The target was a PE family protein from Streptomyces.

Target sequence: MSVPQPVDINSRTYESVQRLLGELHRLLTEGEPEVERIRQATKDLADRAVQLAVKIDNADLESSHVTLTEDTSLDLLDAHRAMKLLSGVSKQLATEVNAVRVRHQQLYSGLHEVRKGRREKTPKPGFFT

Starting binder sequence: MFKKFIDEALDKIEKAIVRLIVFVKKLAKARQDADDDDEDPDDPDDEDEDILKDLKSLKKEMFELLKLVKKKL

A model of the two together, with the target as the first chain:
């Protein structure tokens, strides 16, 4: 009784794991500028809301309008903080994913190269009998 | 965990937008009522109009930010 080709399955498993980890690392790394763009835009809008609250106060409009605008800025600062935390966690995860990918490569790449070479070179056993 | 931070940011941005919608409506209604009552030649409209313009611009940019967060994240 033979199990169908576990060597071929393990070789495709190595390449699949490498591709998956590399793709995840790439997605996290490419997403970092977008998270930072959103974080900065949120901070900029909060700052504009503060500047607008100063304008409203200087124009002697109702104090409730100043409070509304200040509360708008506070909500935007809370969103900024959430995006800052997301940025930090995303960077940490990208680092960990790449460390796992490198470790997987170090542990299994030698076995993968041996299996790949056998498939490409079609060696003939007993060539020097 | 990423979803938690994204959802919190979305919630706060949406709350900020609701505040500005209410404020823009209140300010626009107050200006409409003043115009209907009296065509006063006093010119406070320059500062009030600048403030209303800034509020509308801020609201528009916050909607664009909300769309960006939902699309990219």
């Amino acid at each position: 009784m033979s199990v169908p080709q576990p060597v071929d399955i393990n070789s495709r498993t190595y390449e699949s794991v490498q591709r998956l980890l590399g793709e995840l690392h790439r997605l996290l790394t490419e997403g970092e500028p977008e998270v930072e763009r959103i974080r900065q835009a949120t901070k900029d809008l909060a700052d504009r809301a503060v500047q607008l609250a100063v304008k409203i106060d200087n124009a002697d409009l109702e104090s409730s309008h100043v409070t509304l605008t200040e509360d708008t800025s506070l909500d935007l600062l809370d969103a900024h903080r959430a995006m800052k935390l997301l940025s930090g966690v995303s960077k940490q995860l990208a680092t960990e994913v790449n460390a796992v990918r490198v470790r997987h490569q170090q542990l299994y790449s030698g076995l993968h190269e041996v299996r790949k070479g056998r498939r490409e070179k079609t060696p003939k056993p007993g060539f020097f009998t | 965990m990423f979803k938690k931070f994204i959802d919190e940011a979305l919630d706060k941005i949406e709350k900020a937008i609701v505040r500005l919608i209410v404020f823009v409506k209140k300010l626009a209604k107050a200006r409409q009522d003043a115009d209907d009552d009296d065509e006063d030649p006093d010119d406070p409209d320059d500062e009030d109009e600048d403030i209303l313009k800034d509020l509308k611009s801020l609201k528009k940019e916050m909607f664009e930010l909300l769309k960006l967060v939902k699309k990219k994240l």

All structures and binding outcomes described here were predicted by computation, and none was measured in an assay.

## Mutant 1: F23M and L65F

The starting binder served as the first reference. Its F23, in helix 1, lay against target I56, H65 and L68, and its L65, in helix 2, against target I38, T42 and L45. Together, F23M and L65F were predicted to be deleterious. The mutant could not be placed reliably on the target, so contacts offered no explanation.

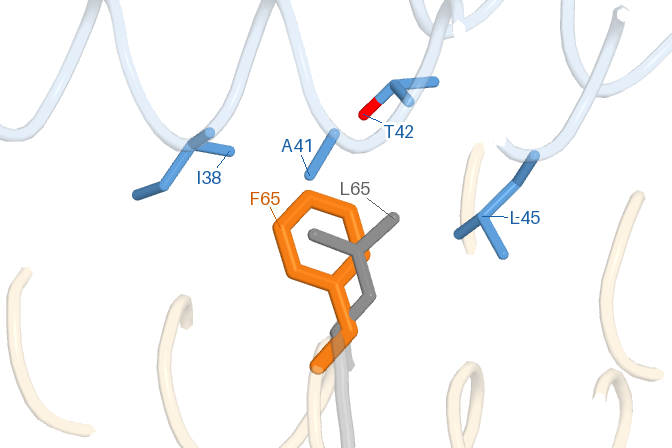
L65F beside target I38, A41, T42 and L45, with the old side chain gray, the new one orange and target residues blue. Each close-up shows one of several predicted models, with close polar atoms joined by dashes; the text follows the consensus of the predictions, so the two can differ.

## Mutant 2: R19Q, D48I and M62Q

Binder R19 formed salt bridges with target D71 and D75, while binder D48 grazed target L61 and M62 met target T72 and L76. The triple mutant scored far below the reference. No dependable complex emerged, although removing a positive charge opposite two aspartates plausibly contributed.

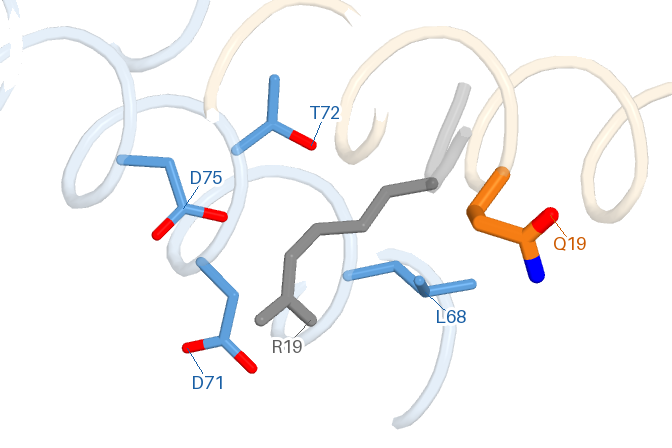
R19Q, superimposed on the reference pose, with target L68, D71, T72 and D75.

## Mutant 3: E61D and M62T

Both replacements shortened side chains in helix 2, where E61 touched target L45 and paired with target R48, and M62 reached target T72 and L76. This mutant was predicted to bind much more tightly and became the reference. D61 kept the salt bridge, T62 only brushed target L45 and L76, and binder L65 exchanged target I38 for A41. Smaller residues may have let the helix settle better, but neither replacement was tested alone.

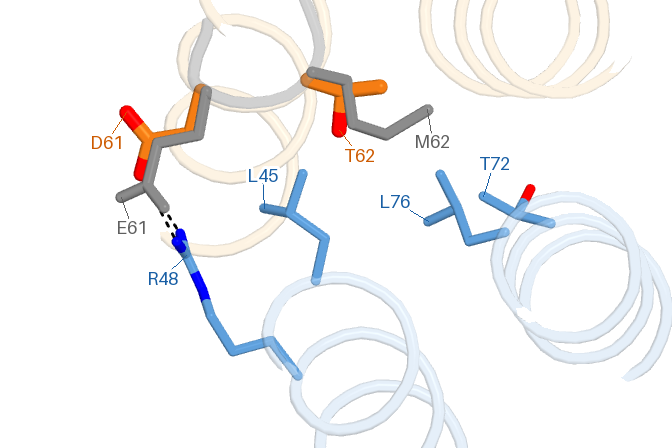
E61D and M62T with target L45, R48, T72 and L76.

## Mutant 4: L20M, D54E and T62M

In the reference, L20 contacted target T72, D54 paired with target K55, and T62 made only glancing contacts. The model judged the mutant less likely to bind. M20 retained its partner, E54 added contact with target L52, and M62 again reached target T72 and L76, but binder I51, D61 and L65 each lost packing. Restoring bulk at position 62 may have disturbed the seating of helix 2.

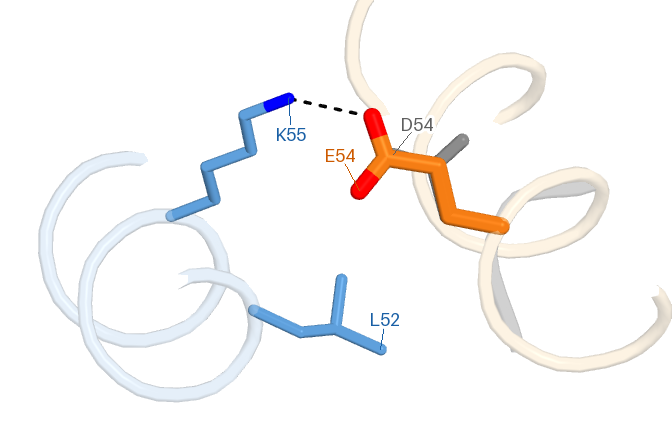
D54E with target L52 and K55.

## Mutant 5: I51T and S57Q

Binder I51 rested on target K55 and I56, and binder S57 was hydrogen-bonded to target R48. With I51T and S57Q, binding was predicted to be weaker. T51 kept only target I56, and Q57 lost the hydrogen bond. Either the reduced nonpolar surface or the missing polar interaction could have been responsible.

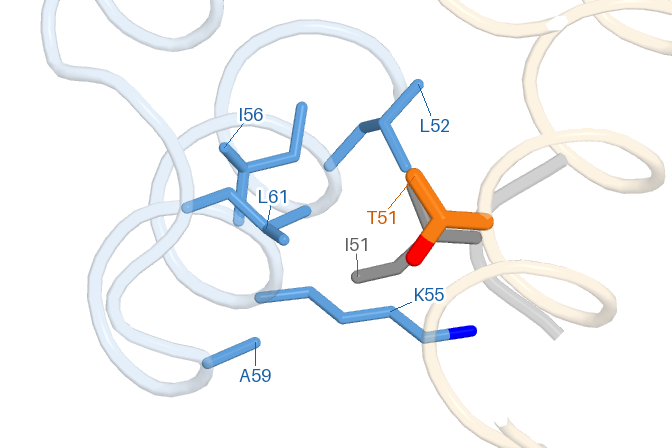
I51T with target L52, K55, I56, A59 and L61.

## Mutant 6: A9Q, I13R and R19K

Along helix 1, A9 faced target A79 and M83, I13 also met target A79, and R19 bridged target D71 and D75. The combination was predicted to be severely damaging. Its binding geometry was uncertain, but long polar side chains at positions 9 and 13 probably suited the nonpolar patch around target A79 poorly.

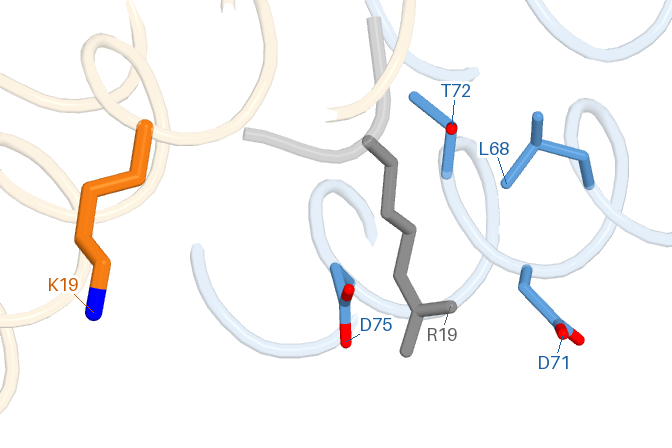
R19K, superimposed on the reference pose, with target L68, D71, T72 and D75.

## Mutant 7: I13A and L73Q

I13A trimmed the side chain touching target A79, while L73Q put an amide in place of the terminal leucine that contacted target I38 and M83. By the model, this mutant was far less likely to bind. It had no well-defined placement; the loss of hydrophobic surface at either site was a reasonable suspect.

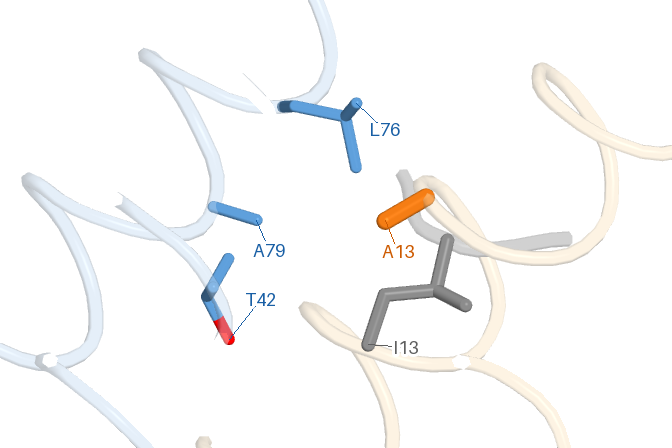
I13A with target T42, L76 and A79.

## Mutant 8: F2M and F23M

Methionine replaced two aromatic residues of helix 1: F2, which lay among target L28, L86, V89, S90 and L93, and F23, which met target I56, H65 and L68. The pair was predicted to be beneficial and was carried into a new reference. M2 retained target L86 and S90, and M23 retained target H65 and L68. Binder K26 gained contact with target H65, and D54 with target L52. Flexible side chains perhaps eased the overall fit. F23M had also been part of the deleterious mutant 1, so its own effect remained unresolved.

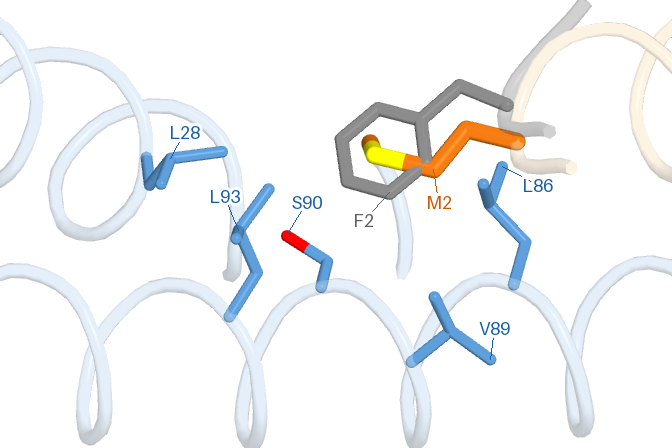
F2M with target L28, L86, V89, S90 and L93.

## Mutant 9: L20F, K26A and L65N

Before replacement, binder L20 touched target T72, K26 touched target H65, and L65 covered target A41, T42 and L45. The mutant was predicted to bind much more weakly. F20 additionally reached target L76 and N65 formed a hydrogen bond to target T42, but A26 nearly lost its partner, and binder V69 and L73 both left target I38. The new hydrogen bond probably could not compensate for poorer hydrophobic packing at this end of helix 2.

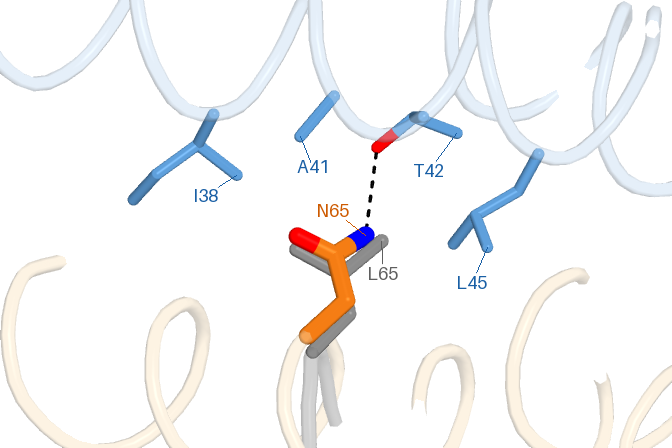
L65N with target I38, A41, T42 and L45.

## Mutant 10: R19K, D48Y and I51L

Binder R19 paired with target D71 and D75, D48 skimmed target A59 and L61, and I51 lay on target K55 and I56. These replacements were predicted to be neutral and were not retained. K19 kept the salt bridge to target D75 but not to D71, Y48 settled against target L61, and L51 preserved the isoleucine's contacts. Conserving charge at position 19 and hydrophobicity at 51 likely accounted for the tolerance.

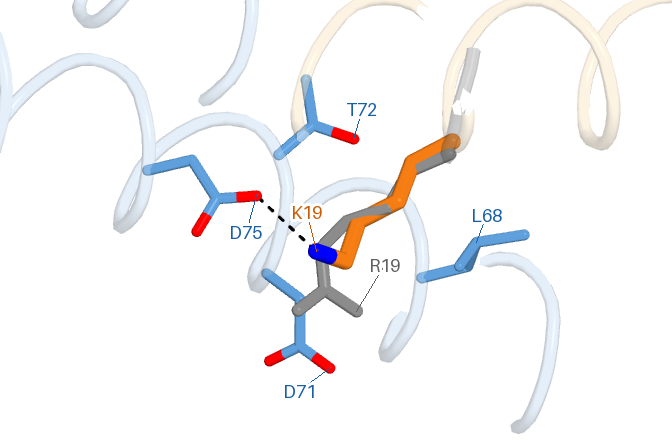
R19K with target L68, D71, T72 and D75.

## Mutant 11: M1R and D48M

The binder's first residue, M1, contacted target V89, whereas D48 was only marginally in touch with target A59 and L61. Replacing both was predicted to be strongly deleterious. R1 still met target V89, M48 remained peripheral, and binder K12 lost contact with target D75. A charge beside valine may have been unfavorable, but these small differences did not explain so large an effect.

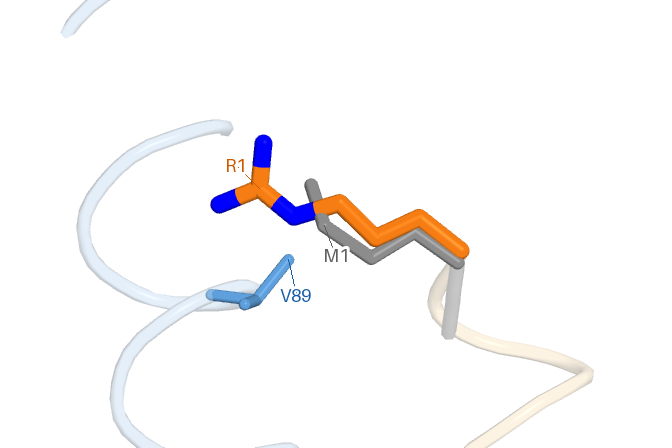
M1R with target V89.

## Mutant 12: R19K, M23L and K26I

On successive turns of helix 1, R19 engaged target L68, D71, T72 and D75, M23 met target H65 and L68, and K26 leaned on target H65. The mutant scored above the reference and took its place. K19 held the salt bridge to target D75, L23 added target T69, and I26 stayed against target H65. Since R19K had also appeared in a neutral mutant, branched aliphatic packing around the histidine was the likelier, though unproven, source of the gain.

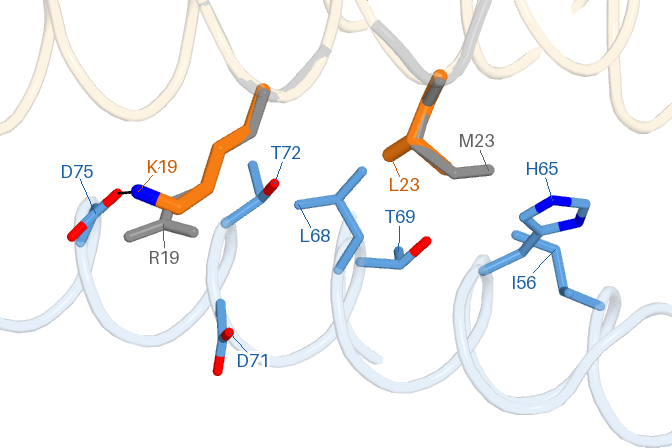
R19K and M23L with target I56, H65, L68, T69, D71, T72 and D75.

## Mutant 13: M2K, K19R and D61H

Binder M2 sat against target L28, L86 and S90, while K19 and D61 formed salt bridges with target D75 and R48, respectively. Predicted binding was far weaker for this mutant. The binder shifted: K2 made only faint contacts, R19 still paired with target D75, and H61 moved to target E34 and R37. Arginine had served at position 19 in earlier references, which pointed instead to the charge introduced at a hydrophobic site or the loss of the pairing with target R48.

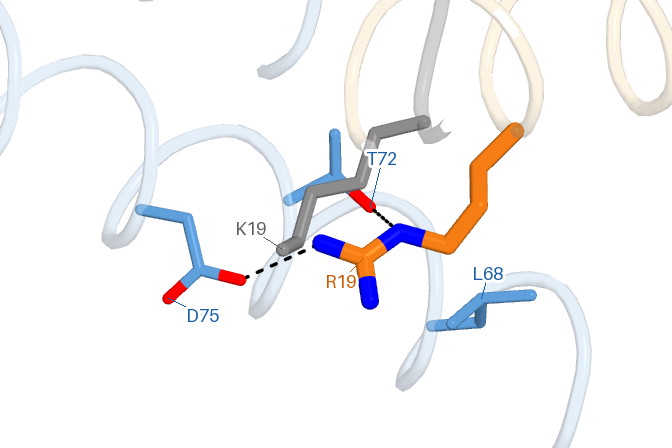
K19R with target L68, T72 and D75, the old binder superimposed on the new pose.

## Mutant 14: A30I, D54E and L55F

Binder A30 had no consistent partner, D54 paired with target K55, and both D54 and L55 touched target L52. The replacements were predicted to be tolerated without benefit, and the reference stood. I30 reached target L61, E54 kept the salt bridge, and F55 extended to target I56 and T69. Binder I51 lost target I56, however, so the ring may partly have taken over existing packing.

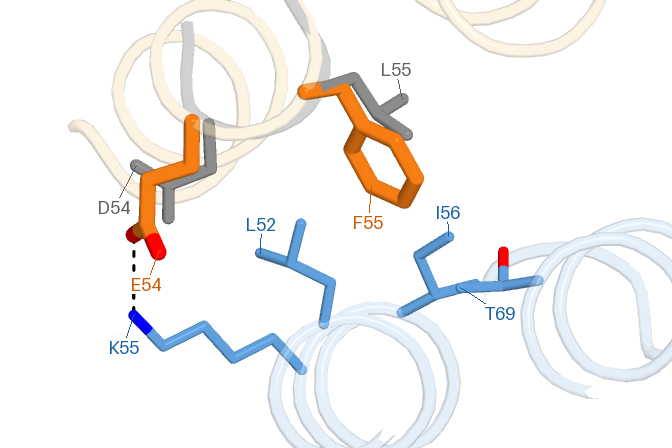
D54E and L55F with target L52, K55, I56 and T69.

## Mutant 15: V22A, L23M and L58E

Binder V22 contacted target L68, L23 met target H65, L68 and T69, and L58 lay across target L45, R48 and A49. This set was predicted to be highly damaging. In a displaced pose, A22 left the interface, M23 touched target I56, H65 and L68, and E58 retained only target L45. Methionine had been accommodated at position 23 before, making a carboxylate in the leucine's largely nonpolar site, or the truncation at 22, the more probable cause.

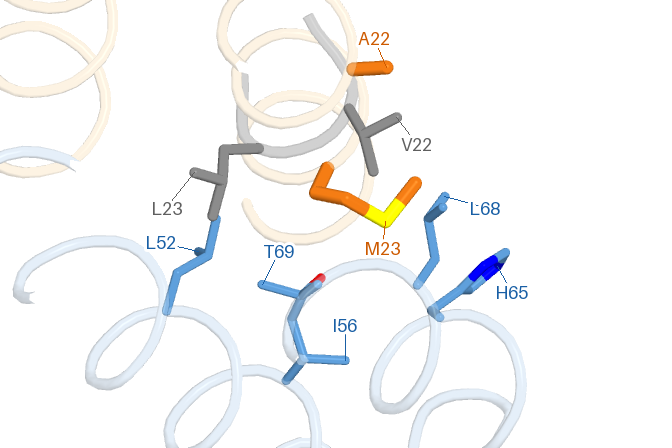
L23M and V22A with target L52, I56, H65, L68 and T69, the old binder superimposed on the new pose.

## Mutant 16: F5L and L55F

In the reference, F5 covered target L85, L86 and V89, and L55 touched target L52. The mutant scored about level with the reference and was set aside. L5 gave up target V89, which binder M2 picked up, while F55 gained target I56 and T69 as binder I51 lost target I56. Packing appeared to have been mostly redistributed.

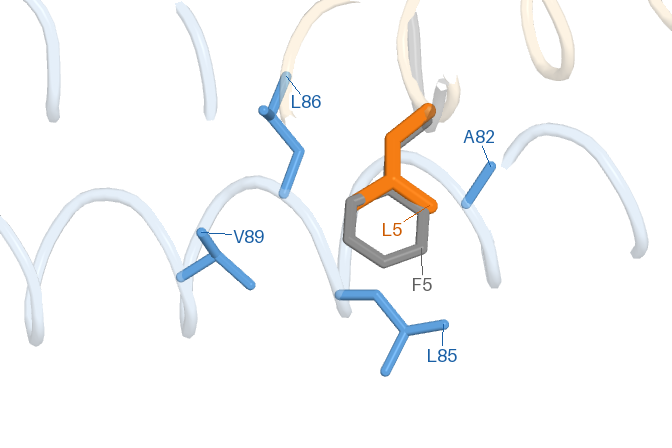
F5L with target A82, L85, L86 and V89.

## Mutant 17: P44R and L55F

Here L55F, opposite target L52, was combined with P44R, at a loop position lacking stable target contact. The predicted effect was neutral, leaving the reference unchanged. R44 found no lasting partner, and F55 repeated its earlier contacts. As the closest test of L55F alone, this suggested that the larger ring offered no net advantage.

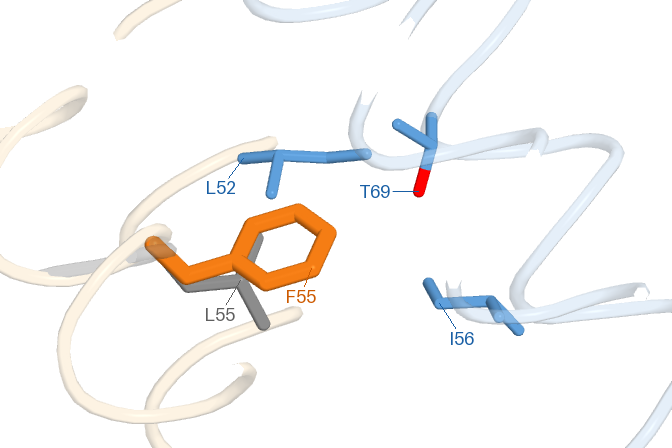
L55F with target L52, I56 and T69.

## Mutant 18: M1V, V69F and K72T

Near the binder's two ends, M1 touched target V89, V69 touched target I38, and K72 lay against target E34. The model rated the mutant much less likely to bind. Those contacts all persisted, with F69 adding target M83 and T72 adding target I38, so the contacts did not account for the outcome. Crowding by the ring, loss of a positive charge near target E34, and removal of the first methionine all remained possible causes.

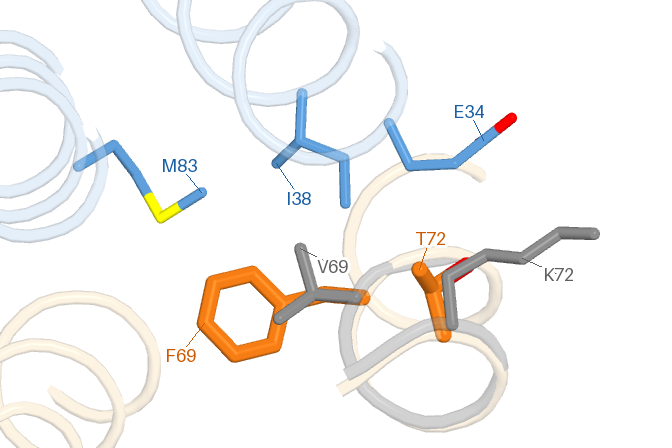
K72T and V69F with target E34, I38 and M83.

## The final design and the target's preferences

Mutant 12 was the best design overall. It carried F2M, R19K, F23L, K26I, E61D and M62T, had a confidently modelled interface, and was predicted to bind far more tightly than the starting binder.

Final sequence: MMKKFIDEALDKIEKAIVKLIVLVKILAKARQDADDDDEDPDDPDDEDEDILKDLKSLKKDTFELLKLVKKKL

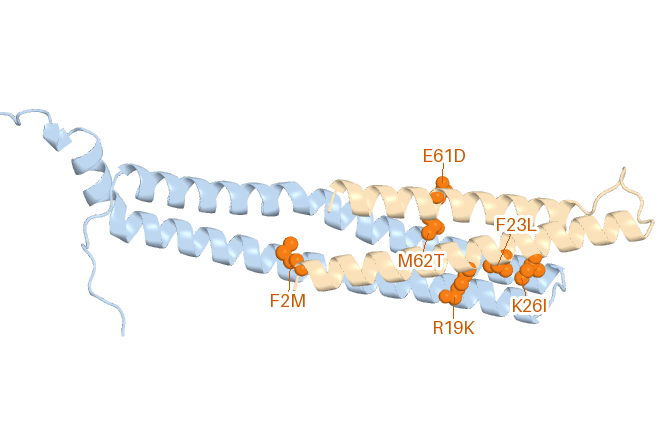
The final complex, with the target pale blue, the binder pale orange and side chains that differ from the start as orange spheres.

The predictions favored two binder helices presenting a hydrophobic face of mostly moderate-sized side chains, although these preferences were inferred from replacements made in combination. On helix 1, M2 and F5 covered the region around target L86, A9 and I13 met target A79, and V22, L23 and I26 fitted around target H65 and L68. On helix 2 and the adjoining terminus, I51, L55, L58, L65, V69 and L73 followed the target from I56 to I38.

Complementary charges accompanied this face. The favored design placed positive residues at binder positions 12 and 19 opposite target D78 and D75, with either lysine or arginine accepted at 19, and acidic residues at 54 and 61 opposite target K55 and R48. Binder S57 also hydrogen-bonded to that arginine. The largest predicted gain came from the short pair D61 and T62.

The predictions disfavored mutants that put polar or charged residues at nonpolar binder positions 1, 2, 9, 13, 51, 58, 65 or 73, or that removed the charge at 19 or 61. Added bulk brought no evident reward: mutants with phenylalanine at 55 were neutral, and those with it at 20, 65 or 69 scored below their references.